The target is a surface antigen domain-containing protein from Ramlibacter.

Target sequence: MQPLAWTLLAGLGVACPLAWSQGVRSAQDTPLAMFDDEDIRLMQGAIQQALDSGQRVEWRNDKTRSRGTATPSPAATENCRNLAVENRHKSKVGNMKYQFCKVDGTWKAVS

Starting nanobody, numbered sequentially along its chain: DVQLVESGGGLVQPGGSLRLSCAASESVQRFPMMAWYRQGPGEQRELVAVILPGDLIQYADSVKGRFTISRDNAKNMVYLLMSNLRPEDTAVYYCNRSVNSPWGQGTQVTVSS

Predicted complex (target, then binder):
């Protein structure tokens, strides 16, 4: 009942510092969690501009070492666009994919 | 100058559900982001869920599929519906617009059998 492989499983991910580190996992992989008010404003502006123009938009904030891109592409439905969002904060990178559709003149994420 | 007050926490068994509420003193529409964070004992605060204009939503991987963030602009409320709760979800939960904005008192969620 105490195979070495079992002990390794309990010890590895876990040792249990590793199980502990699982509790902060999203903070490591989520540049958005580290964005300040200006980063968020720049990102939201870039997203809006990309959806409106259909062209890729970049943004950067050198004070926080944050940056990102919003890259639209055609969706199957005519009133919609797919959007790939890449965010960076220092050495951390996050990628998100969305579909937006225009409803009453505004872009709404539908997925 | 905006006041955010968290509520709805409590003690719940594993597999249970809770809905957290975040009441804002001003319209939540004026902020590009509203988010829920949590801090477990001895841990750093971590992002749990975020909602941006156009209902652009992102979740932490650990809560994806179990938690739902939503916003009611008419009531100036942001919610976090938590289902299928696990002991590792035990934390003080905070809502905020960004990490550099003042933090409220939070609301305690304890998941224990």
């Amino acid at each position: 009942m105490q195979p070495l492989a079992w002990t390794l499983l309990a010890g590895l991910g876990v040792a249990c510092p590793l199980a502990w580190s699982q509790g902060v996992r999203s903070a490591q992989d989520t540049p958005l969690a580290m964005f300040d008010d200006e980063d968020i404003r720049l990102m939201q502006g870039a997203i809006q501009q990309a959806l409106d123009s259909g062209q890729r938009v970049e943004w950067r904030n050198d004070k926080t070492r944050s940056r990102g891109t919003a890259t639209p592409s055609p969706a199957a439905t005519e009133n919609c666009r797919n959007l790939a969002v890449e965010n960076r904060h220092k050495s951390k990178v996050g990628n998100m994919k969305y579909q937006f559709c225009k409803v009453d003149g505004t872009w709404k994420a539908v997925s | 100058d905006v006041q955010l007050v968290e509520s709805g926490g409590g003690l719940v068994q594993p597999g249970g559900s809770l809905r957290l509420s975040c009441a804002a003193s001003e319209s939540v529409q004026r902020f590009p982001m509203m988010a829920w964070y949590r801090q477990g004992p001895g841990e750093q605060r971590e992002l749990v869920a975020v909602i941006l204009p156009g209902d652009l939503i992102q979740y932490a991987d650990s809560v994806k599929g179990r938690f739902t963030i939503s916003r009611d602009n008419a009531k100036n409320m942001v919610y976090l519906l938590m289902s299928n709760l696990r002991p590792e979800d035990t934390a003080v939960y905070y809502c905020n617009r960004s990490v550099n904005s003042p933090w409220g008192q939070g609301t305690q969620v304890t998941v224990s059998s």

All structures and outcomes here are computed predictions about the binding interface, not measurements.

## Mutant 1

Q: I need a binder at least as good as the starting design. Does the I57M, S98F variant clear that bar?

A: No, it is predicted to fall far short. In the starting binder, I57 in CDR2 grazes target Y98, and S98 in CDR3 hydrogen-bonds to target D37. Phenylalanine cannot make that bond, but the mutant has no reliable pose and neither mutation can be singled out.

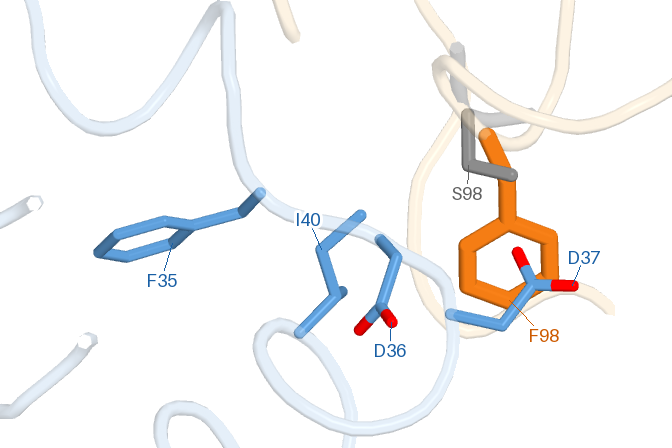
S98F laid onto the earlier pose near target D36 and D37, with the old side chain gray, the new one orange and target residues blue. Each close-up shows one of several predicted models, with close polar atoms joined by dashes; the description keeps to bonds found in a majority of the models.

## Mutant 2

Q: Is this binder improved by L52F?

A: It appears not; predicted binding worsens sharply. L52 in CDR2 only brushes target I40 and M43. With phenylalanine the binder cannot be placed confidently, so the contacts offer no explanation.

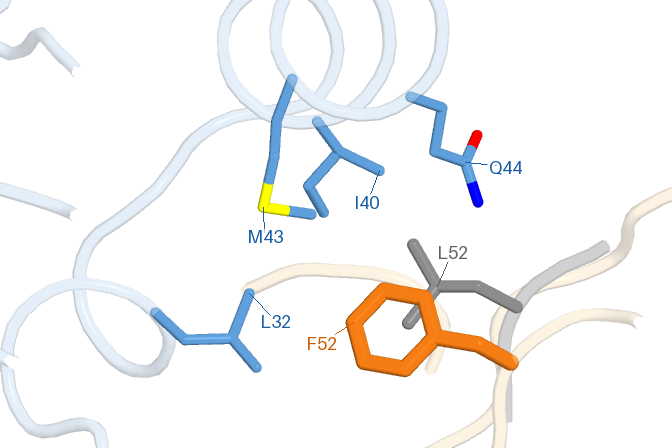
L52F beside target L32, I40 and M43.

## Mutant 3

Q: In what direction, if any, would L56N move binding?

A: Steeply downward, by prediction. L56 in CDR2 rests on Y98 and F100 of the target's strands. The mutant finds no dependable pose, probably because polar asparagine suits this aromatic patch poorly.

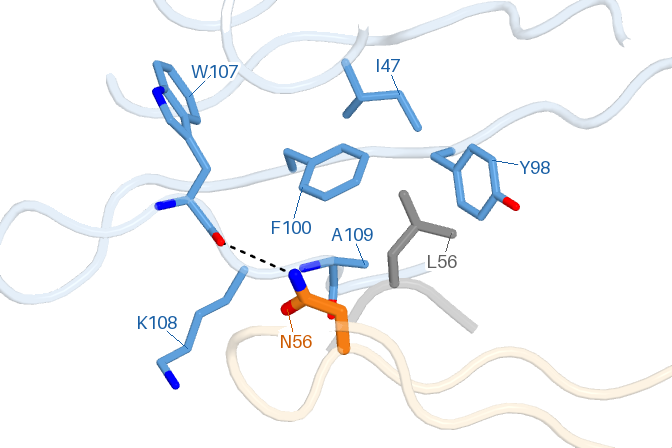
L56N beside target Y98 and F100.

## Mutant 4

Q: If the L52E, L56I variant were made, would it lose grip on the target?

A: Yes, its modelled grip loosens greatly, and no trustworthy pose emerges. Glutamate brings a charge toward the nonpolar target I40 and M43, while isoleucine reshapes the side chain against target Y98 and F100. Either could be responsible.

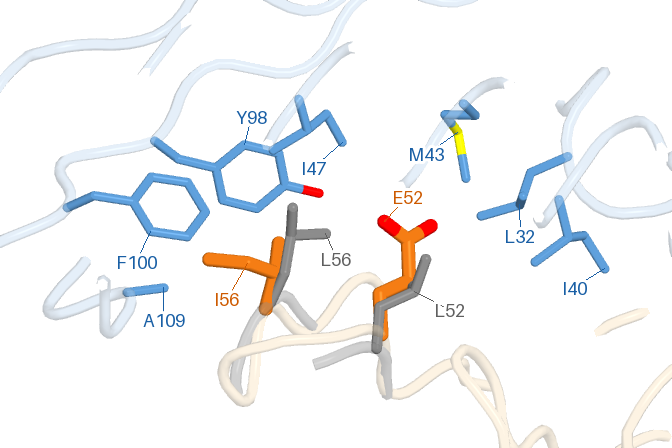
L52E and L56I laid onto the earlier pose near target I40, M43, Y98 and F100.

## Mutant 5

Q: Does G54M clear the bar set by the running best, still the starting design?

A: Yes, it is predicted to roughly match it, and is not kept. Methionine preserves this CDR2 position's backbone hydrogen bond with target A109 and adds packing on target I47, F100 and W107. But the pose shifts, parting binder M33 from target L32 and binder N100 from target D36, which may cancel the gain.

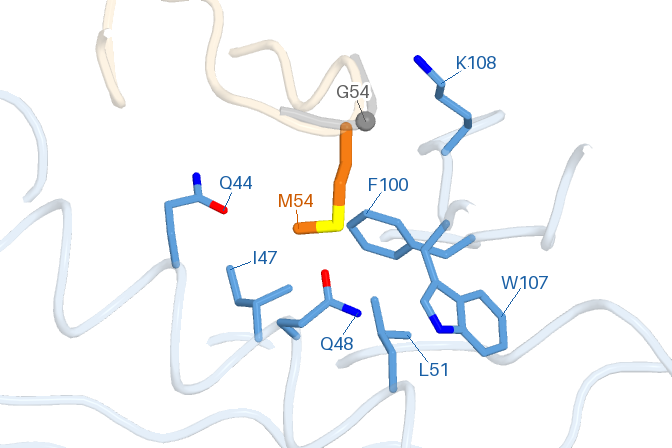
G54M beside target I47, F100 and W107.

## Mutant 6

Q: Does V99I improve this binder?

A: It appears not; predicted binding hardly changes, so valine stays. The pose moves, but either side chain at this CDR3 position only skims target A33, M34 and F35.

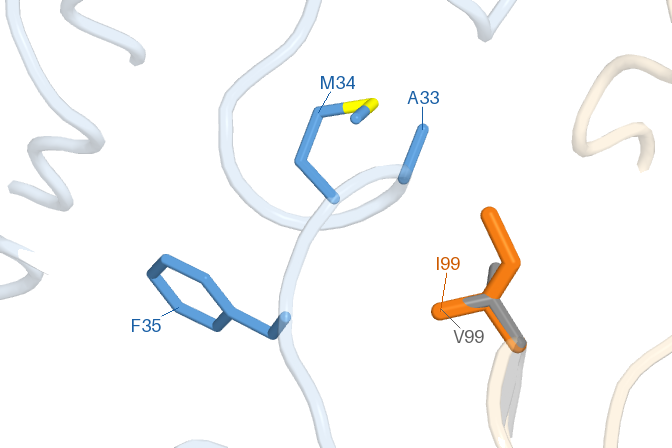
V99I beside target A33, M34 and F35.

## Mutant 7

Q: Which way, if any, would S98A move binding?

A: It stays about level in the prediction, so serine remains. Alanine rests against target D37 without the hydrogen bond. In the shifted pose, binder N100 bonds to D37 instead, perhaps compensating, and binder M33 leaves target L32.

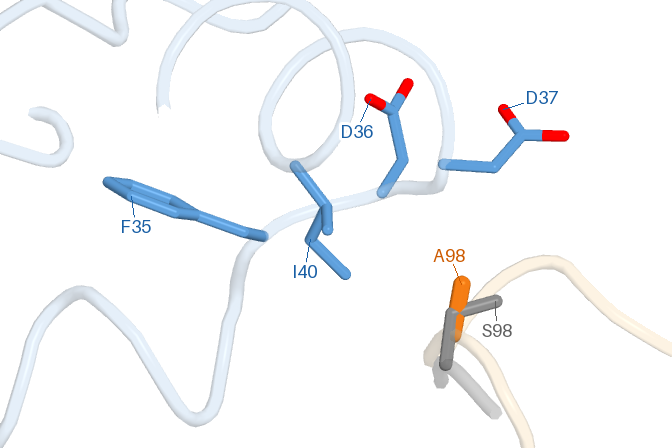
S98A beside target D36 and D37.

## Mutant 8

Q: Would the P53K, G54E, R97Y variant lose grip on the target?

A: Yes, its grip is expected to loosen. Beforehand, P53 in CDR2 lies against target Q44, G54 bonds to the target A109 backbone, and R97 in CDR3 grazes target D37 and I40. The mutant's pose is too uncertain to show which change matters.

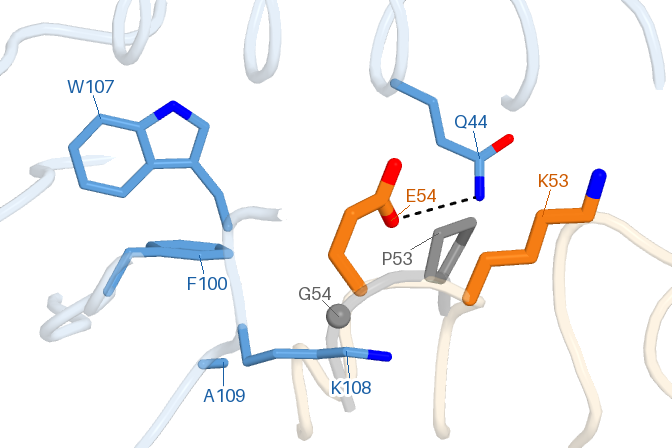
P53K and G54E near target Q44 and A109.

## Mutant 9

Q: I need at least the equal of the running best. Does M33K clear that bar?

A: Yes, it is predicted to surpass it, and becomes the running best. M33 in CDR1 packs against target L32 and I40. Lysine keeps the I40 contact and hydrogen-bonds to the backbone of target L32, A33 and F35. Its charged tip likely suits backbone carbonyls, to which methionine cannot donate.

The pose shifts. Binder P32 meets target D37, and framework Y37 and Q44 reach target A27 and S26, respectively. Binder G54, S98 and N100 lose their hold on target A109, D37 and D36.

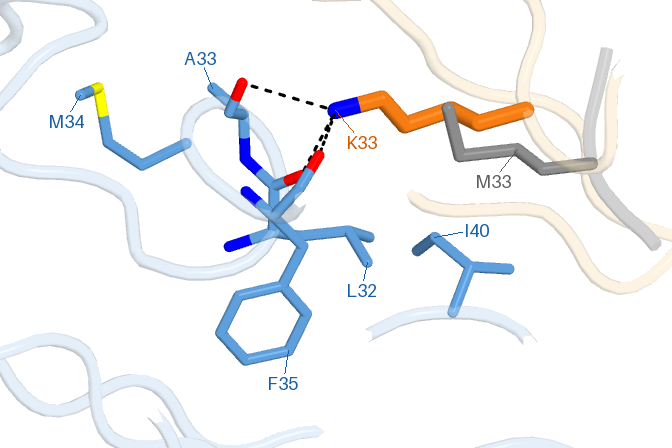
M33K beside target L32, A33, F35 and I40.

## Mutant 10

Q: Is the running best improved by S98R?

A: It appears so; predicted binding strengthens, and the mutation is kept. Serine now only brushes target A33 and F35, whereas arginine reaches target D36. A long, positive side chain plausibly suits that acidic neighbour. Binder L52 also settles against target L32.

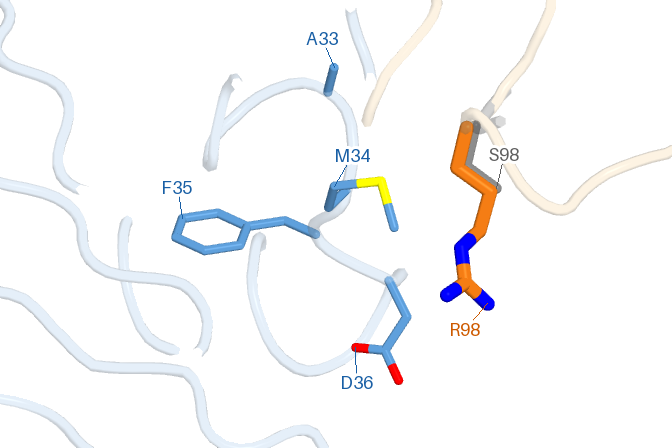
S98R beside target F35 and D36.

## Mutant 11

Q: In what direction, if any, would V50M with P53H move binding?

A: Downward, by prediction, so both are dropped. Methionine in CDR2 adds target A33 to valine's contact with L32. Histidine keeps the backbone hydrogen bond to target Q44 but loses proline's packing on I40 and Q44. Binder L47 leaves target A33, and binder L52 leaves target L32 and M43, suggesting that the bulkier pair disturbs its neighbours.

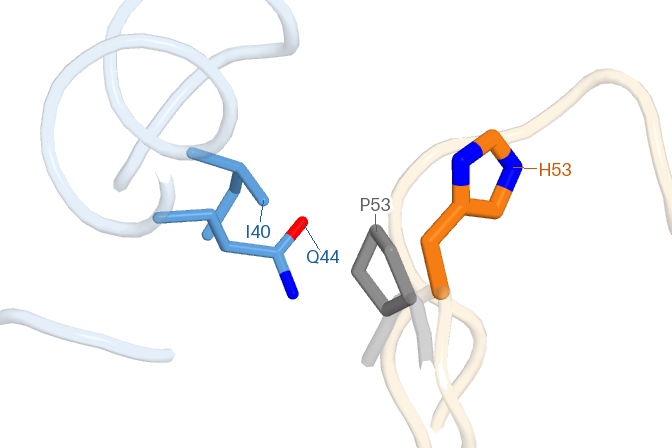
P53H beside target I40 and Q44.

## Mutant 12

Q: If the L56F, V99Y variant were made, would it lose grip?

A: Yes, its computed grip loosens, and it is set aside. Phenylalanine adds target I47 to the Y98 and F100 contacts. Tyrosine gains target Q28 but gives up valine's packing and backbone bond with target A33. Binder L52 again leaves target L32 and M43, and binder I57 loses its backbone bond to target Y98. The rings may cost more than they add.

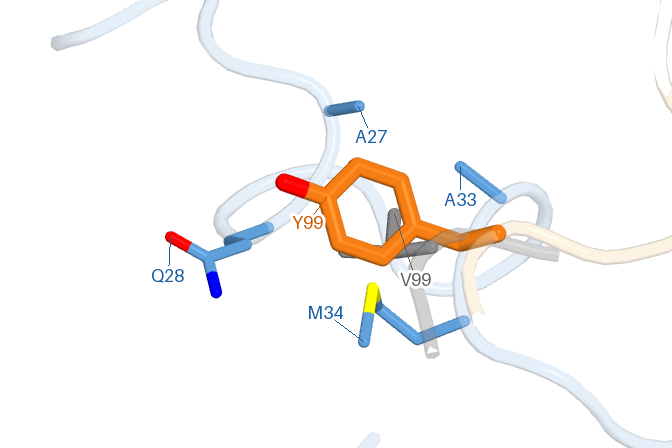
V99Y beside target A27, Q28, A33 and M34.

## Mutant 13

Q: I need to match or beat the running best. Does the Q58V, R98N variant manage that?

A: No, it is predicted to fall far short. Valine in CDR2 still touches target L32 and M96 but lacks glutamine's hydrogen bond to target Y98. Asparagine no longer reaches target D36. Binder L52, I57 and V99 also lose contacts, and either shortened side chain could be the cause.

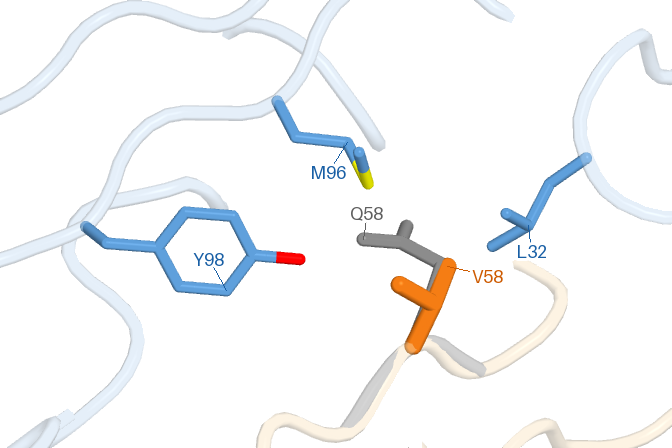
Q58V near target L32, M96 and Y98, with the old binder laid onto the new pose.

## Mutant 14

Q: Is this binder improved by K33W, Q58I and R97N together?

A: It appears not; predicted binding is far worse, with no credible pose. The mutations remove the lysine that bonds to the target backbone, the glutamine that bonds to target Y98, and the arginine now salt-bridged to target D37. Their separate costs are unknown.

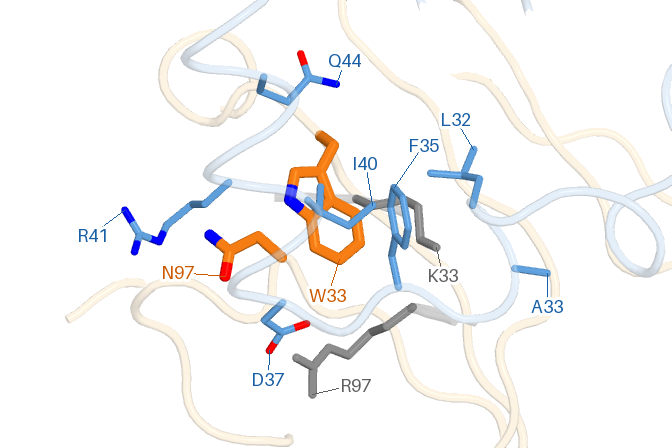
K33W and R97N near target L32, F35, D37 and I40.

## Mutant 15

Q: Which way, if any, would L52F, G54D and Q58W move binding?

A: Upward, by prediction, and all are carried forward. Phenylalanine keeps leucine's contacts with target L32, I40 and M43 and adds Q44. Aspartate hydrogen-bonds to target Q44, where glycine has no stable contact. Tryptophan covers target L32 and M96, giving up the bond to Y98. Binder L47 gains target L32, while binder P53 and V99 lose some contacts.

L52F alone fares badly in the starting design, so its effect seems to depend on the pose or the accompanying mutations.

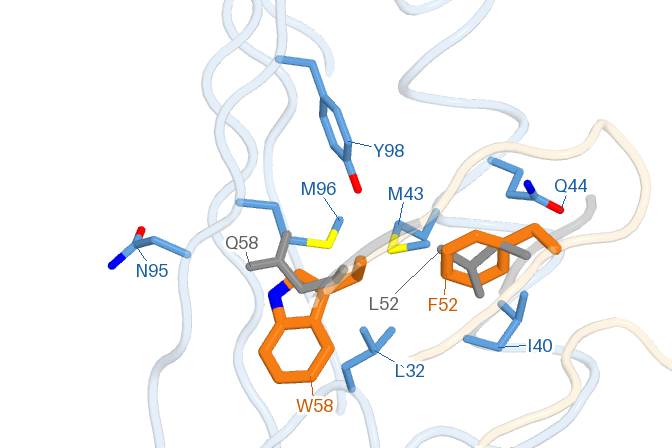
L52F and Q58W beside target L32, I40, M43 and M96.

## Mutant 16

Q: Would I57L cost the binder its grip?

A: No, its modelled grip stays about the same, and isoleucine remains. Both residues hydrogen-bond to target Y98 through their backbone, which probably explains why the swap matters little.

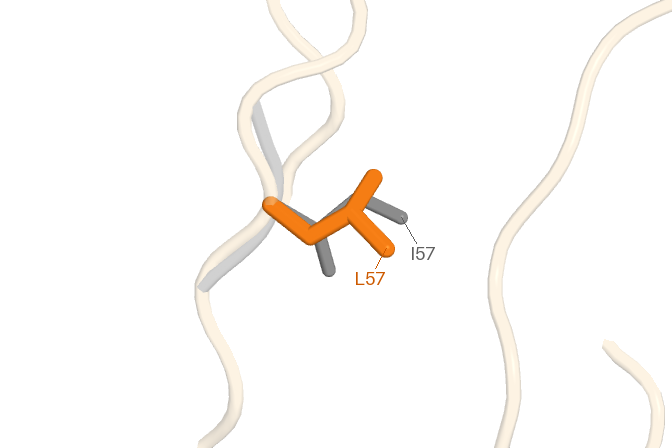
I57L, with no target residue close enough to be drawn.

## Mutant 17

Q: I need a binder at least as good as the running best. Does the P32G, P53N variant clear that bar?

A: Yes, it is predicted to surpass it, and both mutations are kept. P32 in CDR1 packs against target D37 and I40, whereas glycine offers D37 a backbone hydrogen bond, which proline cannot donate. Asparagine turns a faint contact with target Q44 into a hydrogen bond. Binder D54 replaces F52 in packing on that glutamine, and framework Y37 and L47 gain target A33 and T30. The new bonds plausibly help, though neither is tested alone.

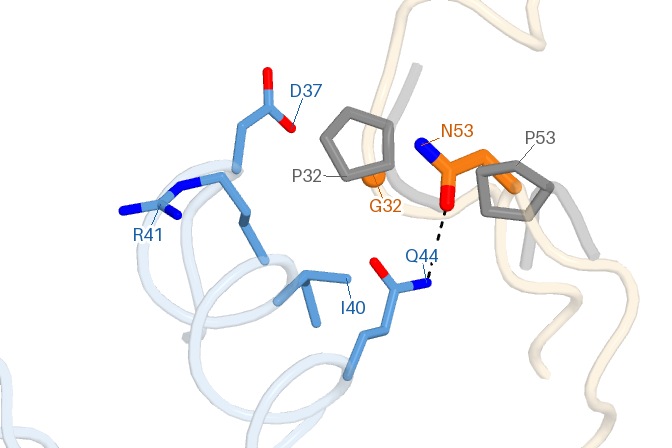
P32G and P53N beside target D37, I40 and Q44.

## What the target wants

Mutant 17 is the overall best, with a confidently modelled interface and far better predicted binding than the start. It carries P32G, M33K, L52F, P53N, G54D, Q58W and S98R.

Final sequence: DVQLVESGGGLVQPGGSLRLSCAASESVQRFGKMAWYRQGPGEQRELVAVIFNDDLIWYADSVKGRFTISRDNAKNMVYLLMSNLRPEDTAVYYCNRRVNSPWGQGTQVTVSS

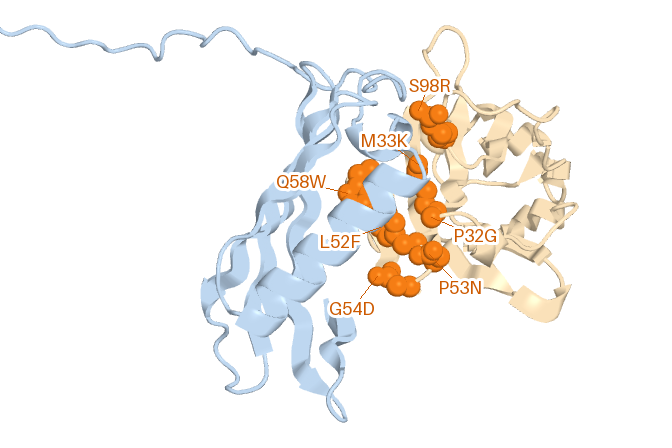
The final complex, with the target pale blue, the binder pale orange and side chains that differ from the start as orange spheres.

The predictions favor hydrogen-bond donors and positive charge along the target's L32 to D37 stretch. Binder K33 bonds to its backbone, R98 meets M34 and D36, R97 pairs with D37, and the G32 backbone bonds to D37. Of these, K33 and R98 are supported by single mutations.

They also favor nonpolar cover for target L32, I40, M43 and M96, supplied by binder L47, V50, F52 and W58, and leucine at binder position 56 against target Y98 and F100. Short polar side chains, binder N53 and D54, suit target Q44. Binder V99 and the framework hold the target's surface from V24 to M34.

The predictions disfavor asparagine at binder position 56 and, less certainly, combinations that remove K33, R97 or R98, put a charge at 52, or add bulk that pulls position 52 off the target. Extra packing in one place is no gain if it loosens the contacts elsewhere.